The target, a DUF732 domain-containing protein from Nocardia: MLKYRITVAAAACAALLAGAGLAQAASPEDETLFLDTARHYSPSLLWQSDEGLLDVGYAMCEVFDSRGVSPDVLRKVIGFGTEGGFTEPETRNLMGAATRGLCPQHGDALMIAFGEMVEGR

The starting design, a 71-residue minibinder: MIDLSEAYDIFFMGLNLMLTSEEELTEEERRVAKKIRPFMRREFSPFREALENGDEEKMRELAREALEVLA

Predicted complex (target, then binder):
């Protein structure tokens, strides 16, 4: 059950990449930062494996690298997260954690895009 | 002293609470949301401006104010 959630979410994000190349793995320190941040944001993620969460985090970073960070992209990533069994808040927290540890170059854009989504509500 | 990563955490978690429907909030999250949502409505725009300008001192100042609201 838990492996199915992570596998489905990671596979759904990978489908958005449409032929994108593989990203380089982050340092062990950056991977640890991602995992700690994600679990701090969403304690429910303590049930998830390190490997599974990293797969999701890397897939999110690949989407941001190839498609940018915008409300439309974020809505699609949230949709894939919920199809994978994460709640919308859990998926948003995973995106935030990914931009802290795995792809920090997207952190500011993510904050701004979520702010735009708040304003659009 | 609040460091910059804490400021990101606070405002990111605040935005997530703004985007989460009342039905999806846990009881604990609902209590936090009641305190922080009015603050986020007022202060996210100044925070975004500080972030865009690289004004790290202002970002830390706003994060400290958020923690005071939550206290």
């Amino acid at each position: 059950m838990l492996k199915y959630r992570i596998t489905v979410a990671a596979a759904a994000c990978a489908a958005l990449l449409a032929g994108a190349g593989l990203a380089q793995a982050a340092s062990p320190e950056d991977e640890t930062l991602f995992l700690d941040t994600a679990r701090h944001y969403s304690p429910s993620l303590l049930w998830q494996s390190d490997e599974g969460l990293l797969d999701v985090g890397y897939a999110m970073c690949e989407v941001f690298d190839s498609r940018g960070v915008s409300p439309d992209v974020l809505r699609k990533v949230i949709g894939f997260g919920t199809e994978g069994g994460f709640t919308e808040p859990e998926t948003r927290n995973l995106m935030g954690a990914a931009t802290r540890g795995l792809c920090p170059q997207h952190g500011d854009a993510l904050m701004i895009a979520f702010g735009e989504m708040v304003e659009g509500r | 002293m609040i460091d910059l990563s804490e400021a990101y955490d606070i405002f990111f978690m605040g935005l997530n609470l703004m985007l989460t429907s009342e039905e999806e909030l846990t009881e604990e999250e609902r209590r936090v949301a009641k305190k922080i949502r009015p603050f986020m409505r007022r202060e996210f725009s100044p925070f975004r401006e500080a972030l865009e300008n690289g004004d790290e001192e202002k970002m830390r100042e706003l994060a400290r104010e958020a923690l005071e609201v939550l206290a």

The site was mostly helical, with a hydrophobic patch formed by the target's Leu110, Met111, Ile112, Phe114 and Val118, and a more polar stretch carrying Tyr41, Arg92, Asn93 and Arg100. All structures and binding outcomes here were computed by a model, not measured.

The binder's first helix laid Phe11, Phe12, Leu15, Met18 and Leu19 against the patch, while its Asp9 and Asn16 made hydrogen bonds to the polar stretch. The following loop passed the target's Pro89, and the second helix brought Phe44, Phe47 and Leu51 onto the target's Met111. Each new design was made from, and compared with, the best one so far, called the parent sequence.

The first design, Asp9→Tyr + Phe11→Leu + Met13→Tyr + Thr20→Phe, was expected to be a far weaker binder. In the parent, Asp9 had hydrogen-bonded to the target's Tyr41 and paired with its Arg100, while Phe11, Met13 and Thr20 touched the target's Met111, Tyr41 and Pro89, respectively. Three new aromatic rings may have crowded the polar side of the site, but the binder could not be placed reliably, so their contacts were unknown.

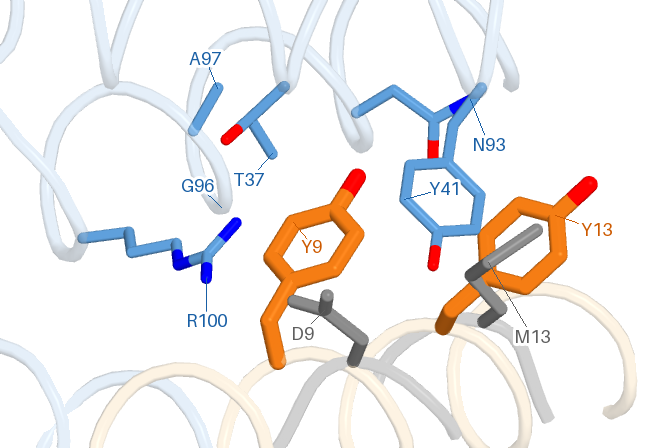
Asp9→Tyr and Met13→Tyr near the target's Tyr41, Asn93 and Arg100, with old side chains in gray, new ones in orange and target residues in blue. These views use one predicted model apiece and draw its polar contacts as dashes; the discussion ignores those that don't recur across predictions.

Phe12→Trp + Asn16→Phe + Phe44→Thr + Leu51→Asn was predicted to be very harmful, and gave no trustworthy complex. The binder's Asn16 had hydrogen-bonded to the target's Arg92, Asn93 and Pro89 backbone, which a phenylalanine side chain cannot do. The other mutations enlarged the closely surrounded Phe12 and put polar groups where two hydrophobic residues had covered the target's Met111. Any of these could have contributed.

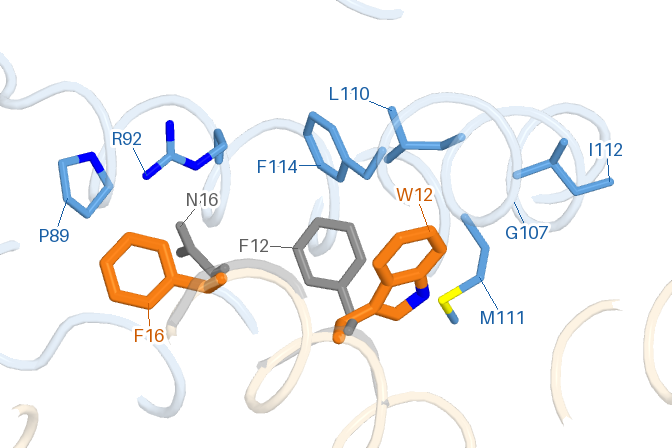
Phe12→Trp and Asn16→Phe, overlaid on the parent's pose, near the target's Pro89, Arg92, Met111 and Phe114.

A large loss of affinity was predicted for Asp9→Glu + Phe12→Met + Phe44→Ser + Glu52→Asp. The two acidic swaps kept their charge and altered only reach. The other two removed rings that had rested on the target's Gly96, Met111 and Gly115. Glycine leaves room on a helix for a ring to lie close, so lost packing was a plausible cause, though no dependable structure emerged to show it.

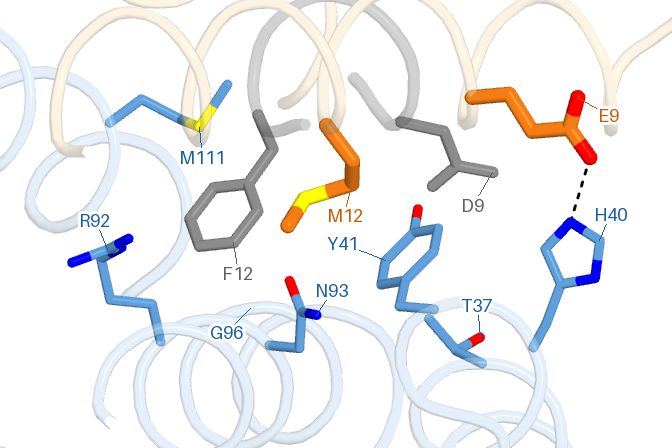
Phe12→Met and Asp9→Glu beside the target's Tyr41, Arg92, Gly96 and Met111.

Asp9→Tyr + Ile36→Leu + Ser45→Ala + Glu52→Arg was predicted to be harmless but no improvement, and was not kept. Tyr9 gave up the aspartate's salt bridge and hydrogen bond, instead lying against the target's Thr37, Tyr41, Gly96 and Arg100 and bonding to its Asn93. Arg52 let go of the target's Ile112, and binder positions 36 and 45 stayed out of contact.

Elsewhere, the binder's Arg48 gained a salt bridge to the target's Glu119, while Phe12 and Leu15 lost some packing. Gains and losses may have cancelled. The result also suggested that Tyr9 alone did not account for the first design's outcome.

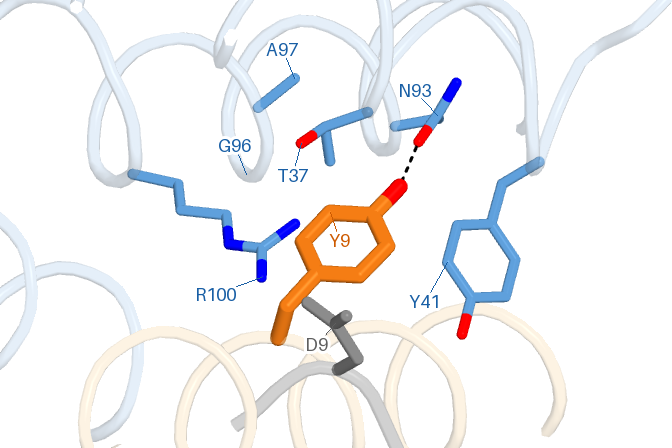
Asp9→Tyr among the target's Thr37, Tyr41, Asn93 and Arg100.

The single mutation Thr20→Ser, in the loop after the first helix, was expected to enhance affinity, and it entered the parent sequence. Serine kept the hydrogen bond to the target's Arg92 but, lacking threonine's methyl group, no longer leaned on its Pro89. The binder's Phe12 also lost touch with the target's Tyr41. A smaller, unbranched residue may have let the loop settle more comfortably, although the contacts alone did not explain the gain.

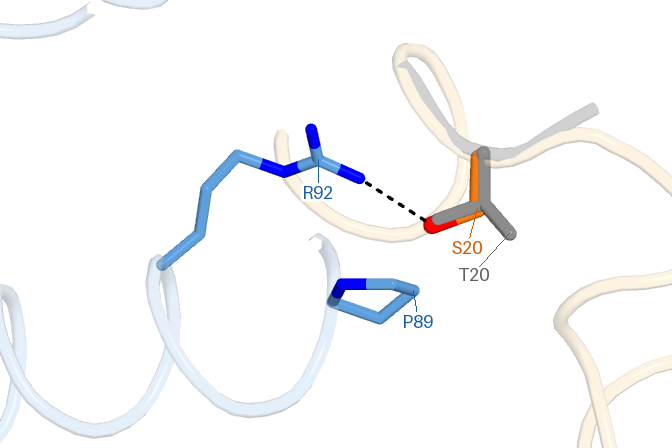
Thr20→Ser next to the target's Pro89 and Arg92.

Ser5→Thr + Phe12→Trp + Leu15→Phe + Leu19→Ser was computed to be strongly unfavorable. The binder's Ser5 had only grazed the target's Arg100, but Phe12, Leu15 and Leu19 all met the target's Phe114, and Leu19 also reached its Met117 and Val118. Enlarging two of these residues while making the third small and polar probably spoiled the fit, though the new arrangement remained uncertain.

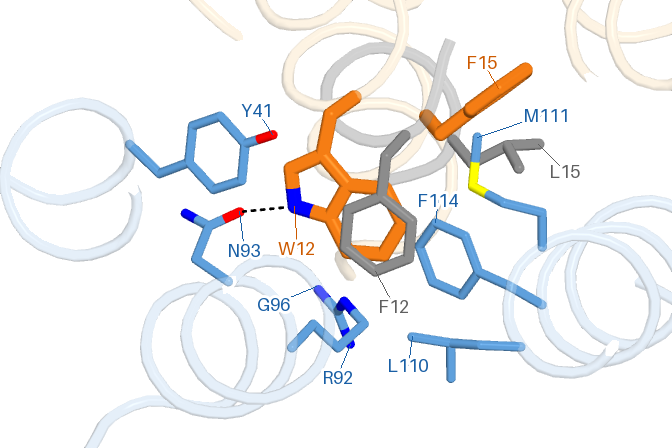
Phe12→Trp and Leu15→Phe facing the target's Gly96, Leu110, Met111 and Phe114.

Glu24→Tyr, alone in the binder's loop, was expected to hurt badly. The glutamate had touched the target's Pro89 and sat near its Glu88, a like charge. Tyrosine removed that repulsion and rested on the target's Thr87 and Pro89, which looked like a good trade. Meanwhile, the binder's Phe12 left the target's Leu110 and picked up its Tyr41 and Asn93. That shift away from the hydrophobic patch may have mattered, since the local contacts offered no explanation.

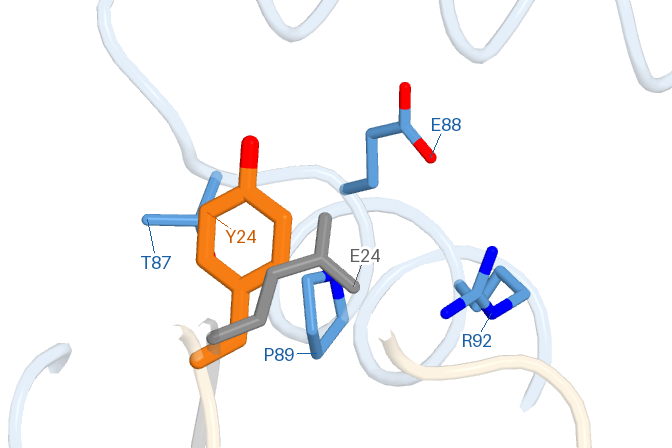
Glu24→Tyr by the target's Thr87, Glu88 and Pro89.

With Asp9→Lys + Met13→Tyr + Ser20→Trp + Phe44→Met, predicted affinity fell steeply and no credible binding mode was found. Lysine put a positive charge where the binder had paired with the target's Arg100, and tryptophan removed the hydroxyl that had bonded to its Arg92. The side chains against the target's Tyr41 and Met111 changed too, so the blame could not be assigned.

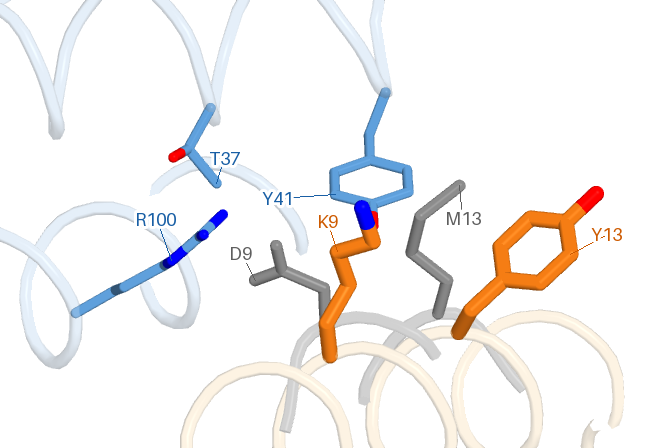
Asp9→Lys and Met13→Tyr near the target's Thr37, Tyr41 and Arg100.

Phe11→Trp + Met18→Ala + Glu24→Arg + Leu51→Asp was expected to reduce affinity greatly. The binder's Leu51 had lain against the target's Asp108, Met111 and Ile112, where an aspartate would face both a like charge and a greasy surface. Ala18 would probably fall short of the target's Val118, and Trp11 would need more room at its Met111. These were inferences from the parent, because the variant's placement was unreliable.

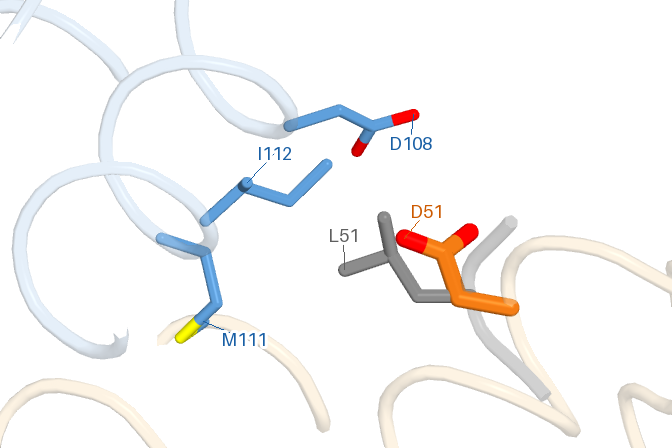
Leu51→Asp, overlaid on the parent's pose, with the target's Asp108, Met111 and Ile112.

Ser5→Gln + Met13→Gln + Glu24→Tyr + Glu52→Gln was predicted to be helpful, and became the parent sequence. The longer Gln5 settled against the target's Arg100. Gln13 exchanged methionine's contact with the target's Tyr41 for a hydrogen bond to its Asn93, a natural pairing of two amides. Tyr24 covered the target's Thr87, Glu88 and Pro89, and Gln52 stayed on its Ile112 while shedding a negative charge.

Other binder residues adjusted. Tyr8 moved its hydrogen bond from the target's Asp108 to the backbone of Gly107, Leu15 gained the target's Gly115, and Leu51 lost the target's Ile112. No single mutation could be credited. Tyr24 had been computed to be very unfavorable alone, so either its effect depended on its companions or they outweighed it.

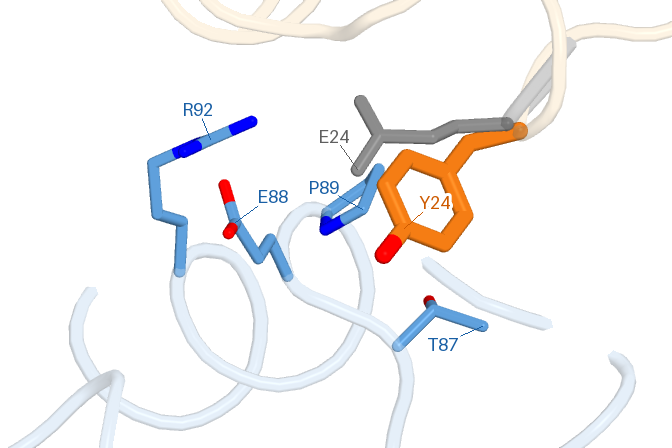
Glu24→Tyr with the target's Thr87, Glu88, Pro89 and Arg92.

The design carrying Ser21→Gly + Arg41→Lys + Ser45→Lys + Val69→Ala was expected to be a weaker binder. None of these binder positions held a steady contact with the target before or after, so the interface did not explain the loss. Glycine may have loosened the loop, or alanine may have left the third helix less well packed.

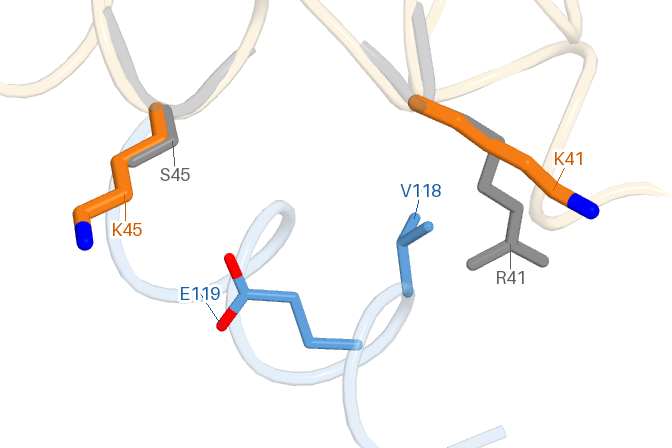
Arg41→Lys and Ser45→Lys with the target's Val118 and Glu119.

Arg48→Lys was computed to be about neutral. Both side chains lay against the target's Ile112 from the binder's second helix. Each has a hydrocarbon stem and a positive tip, so arginine's particular headgroup appeared dispensable. The parent sequence kept Arg48.

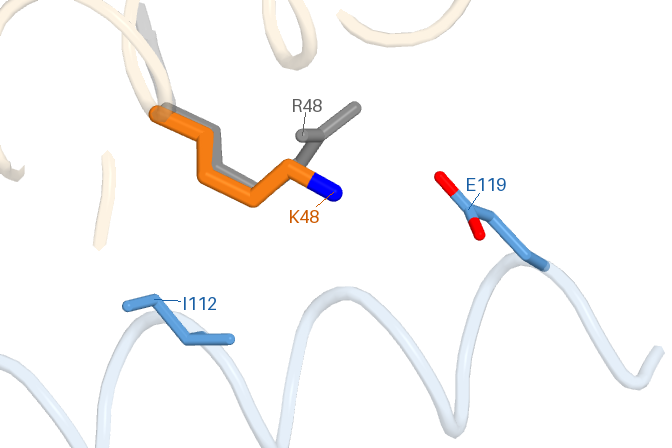
Arg48→Lys near the target's Ile112 and Glu119.

Little change in affinity was expected from Ile10→Val, which was not adopted. Although it sat on the binder's main contact helix, position 10 made no lasting contact with the target as either residue, and one carbon fewer seemed not to matter.

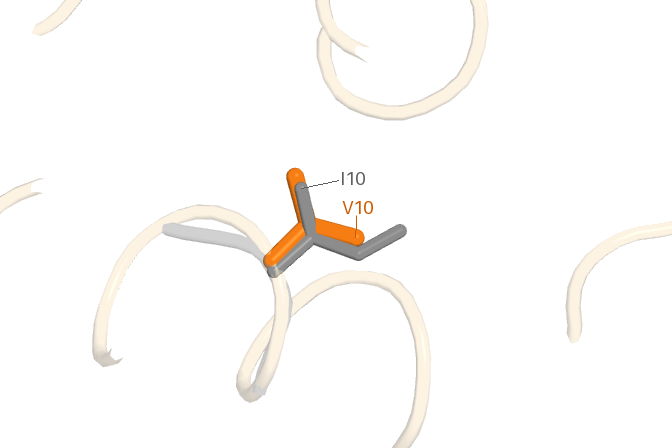
Ile10→Val, with no target residue close enough to be drawn.

Tyr8→Phe + Phe11→Tyr + Leu15→Tyr + Leu51→Val was predicted to be severely harmful. Phe8 lacked the hydroxyl that had bonded to the backbone of the target's Gly107. Tyr15 kept leucine's neighbors, but Tyr11 only brushed the target's Met111, and Val51 left that residue for the adjacent Ile112.

The binder's unchanged Phe44 also lost the target's Met111 and Gly115, perhaps displaced by the bulkier tyrosines. Thinner packing around that methionine was a likely cause, and new contacts from Phe12 and Gln13 to the target's Tyr41 evidently did not compensate.

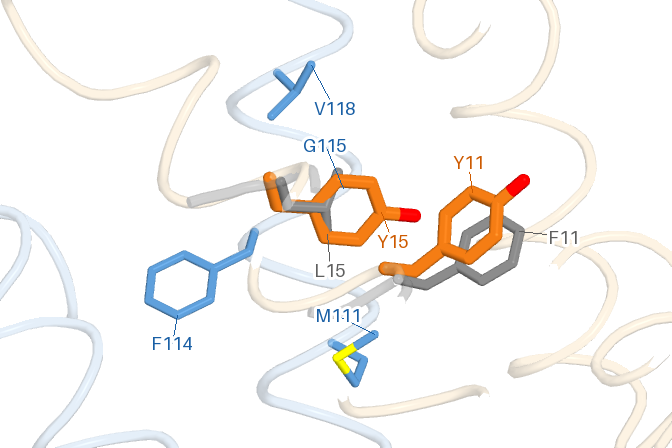
Leu15→Tyr and Phe11→Tyr beside the target's Met111, Phe114, Gly115 and Val118.

Met40→Ile was expected neither to help nor to hurt. This position in the binder's second helix had no steady target partner in either form. The binder's Leu15 lost its contact with the target's Met111 at no apparent cost, and the parent sequence stayed as it was.

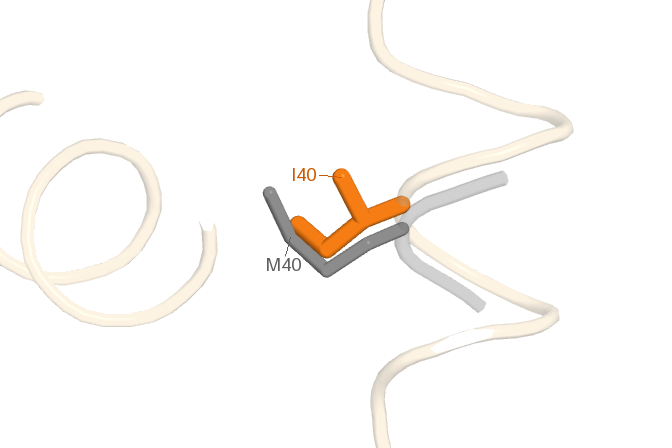
Met40→Ile in the binder, with no target residue in range.

Arg30→Lys was predicted to be harmless, with no gain to carry forward. It preserved a positive charge on the binder's second helix, and neither side chain engaged the target.

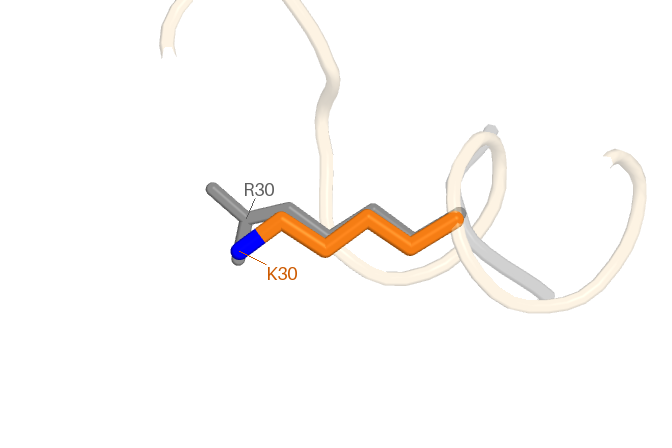
Arg30→Lys, with no target residue near enough to show.

For Glu6→Gln, computed affinity was essentially unchanged, and the parent sequence was retained. The mutation removed a charge from the binder's first helix, but at a position with no regular partner across the interface.

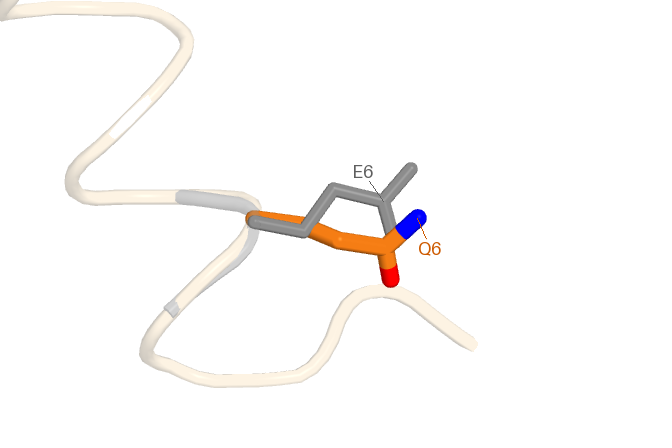
Glu6→Gln, shown without any nearby target residue.

Phe12→Tyr + Leu15→Ser + Tyr24→Lys + Leu51→His was computed to be highly unfavorable, and the binder found no convincing position. Phe12 had fitted against the target's Arg92, Gly96, Leu110 and Phe114, where an added hydroxyl might have been hard to accommodate. Both leucines had touched the target's Met111, and Tyr24 had covered its Pro89. Making all four more polar plausibly eroded that packing.

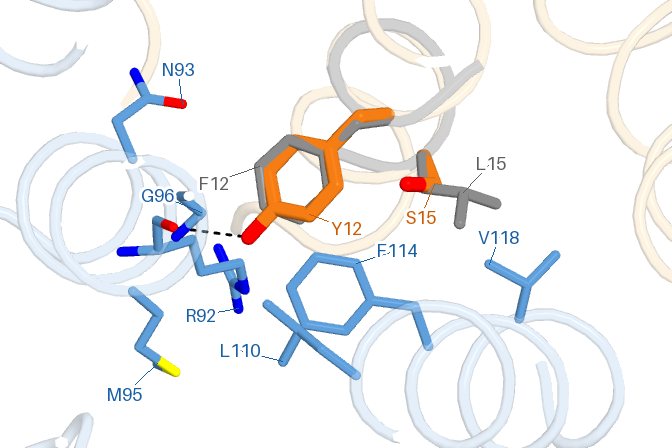
Phe12→Tyr and Leu15→Ser among the target's Arg92, Gly96, Leu110, Phe114 and Val118.

The best design overall carried Ser5→Gln + Met13→Gln + Thr20→Ser + Glu24→Tyr + Glu52→Gln. Its interface was confidently modelled, and it was expected to be a far stronger binder than the starting design.

Its sequence: MIDLQEAYDIFFQGLNLMLSSEEYLTEEERRVAKKIRPFMRREFSPFREALQNGDEEKMRELAREALEVLA

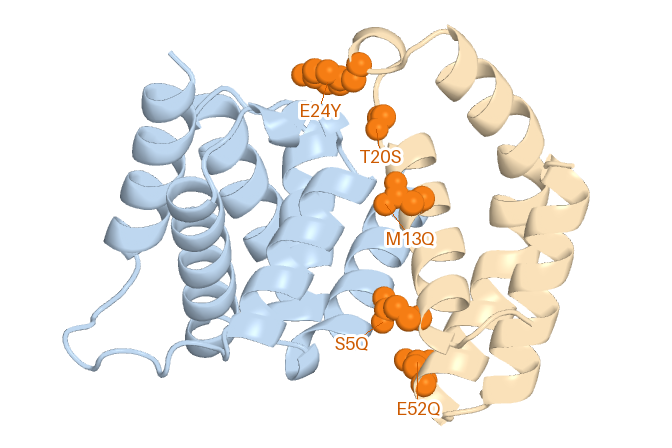
The whole final complex, with the target in pale blue, the binder in pale orange and side chains that differ from the start as orange spheres.

For this target, the predictions favored a hydrophobic center left intact. That meant phenylalanine at binder position 12, over the target's Gly96, Leu110 and Phe114, with Leu15, Met18 and Leu19 along the target's Phe114 to Val118. It also meant keeping the binder's Phe11, Phe44, Phe47 and Leu51 around the target's Met111. Every design that altered this group was predicted to bind far more weakly, although each carried several mutations, so no single requirement was isolated.

Around that center, the predictions favored mostly uncharged hydrogen-bonding side chains: Tyr8 for the target's Gly107 backbone, Asn16 for its Arg92 and Asn93, and a small serine at position 20 for its Arg92, the only gain traced to one mutation. Glutamines at binder positions 5, 13 and 52 and tyrosine at 24 were favored as a set. Single conservative swaps away from the interface offered nothing. The predictions argued against introducing Tyr24 alone, crowding the contact face with several larger rings, or replacing the central hydrophobic residues with small, polar or charged ones.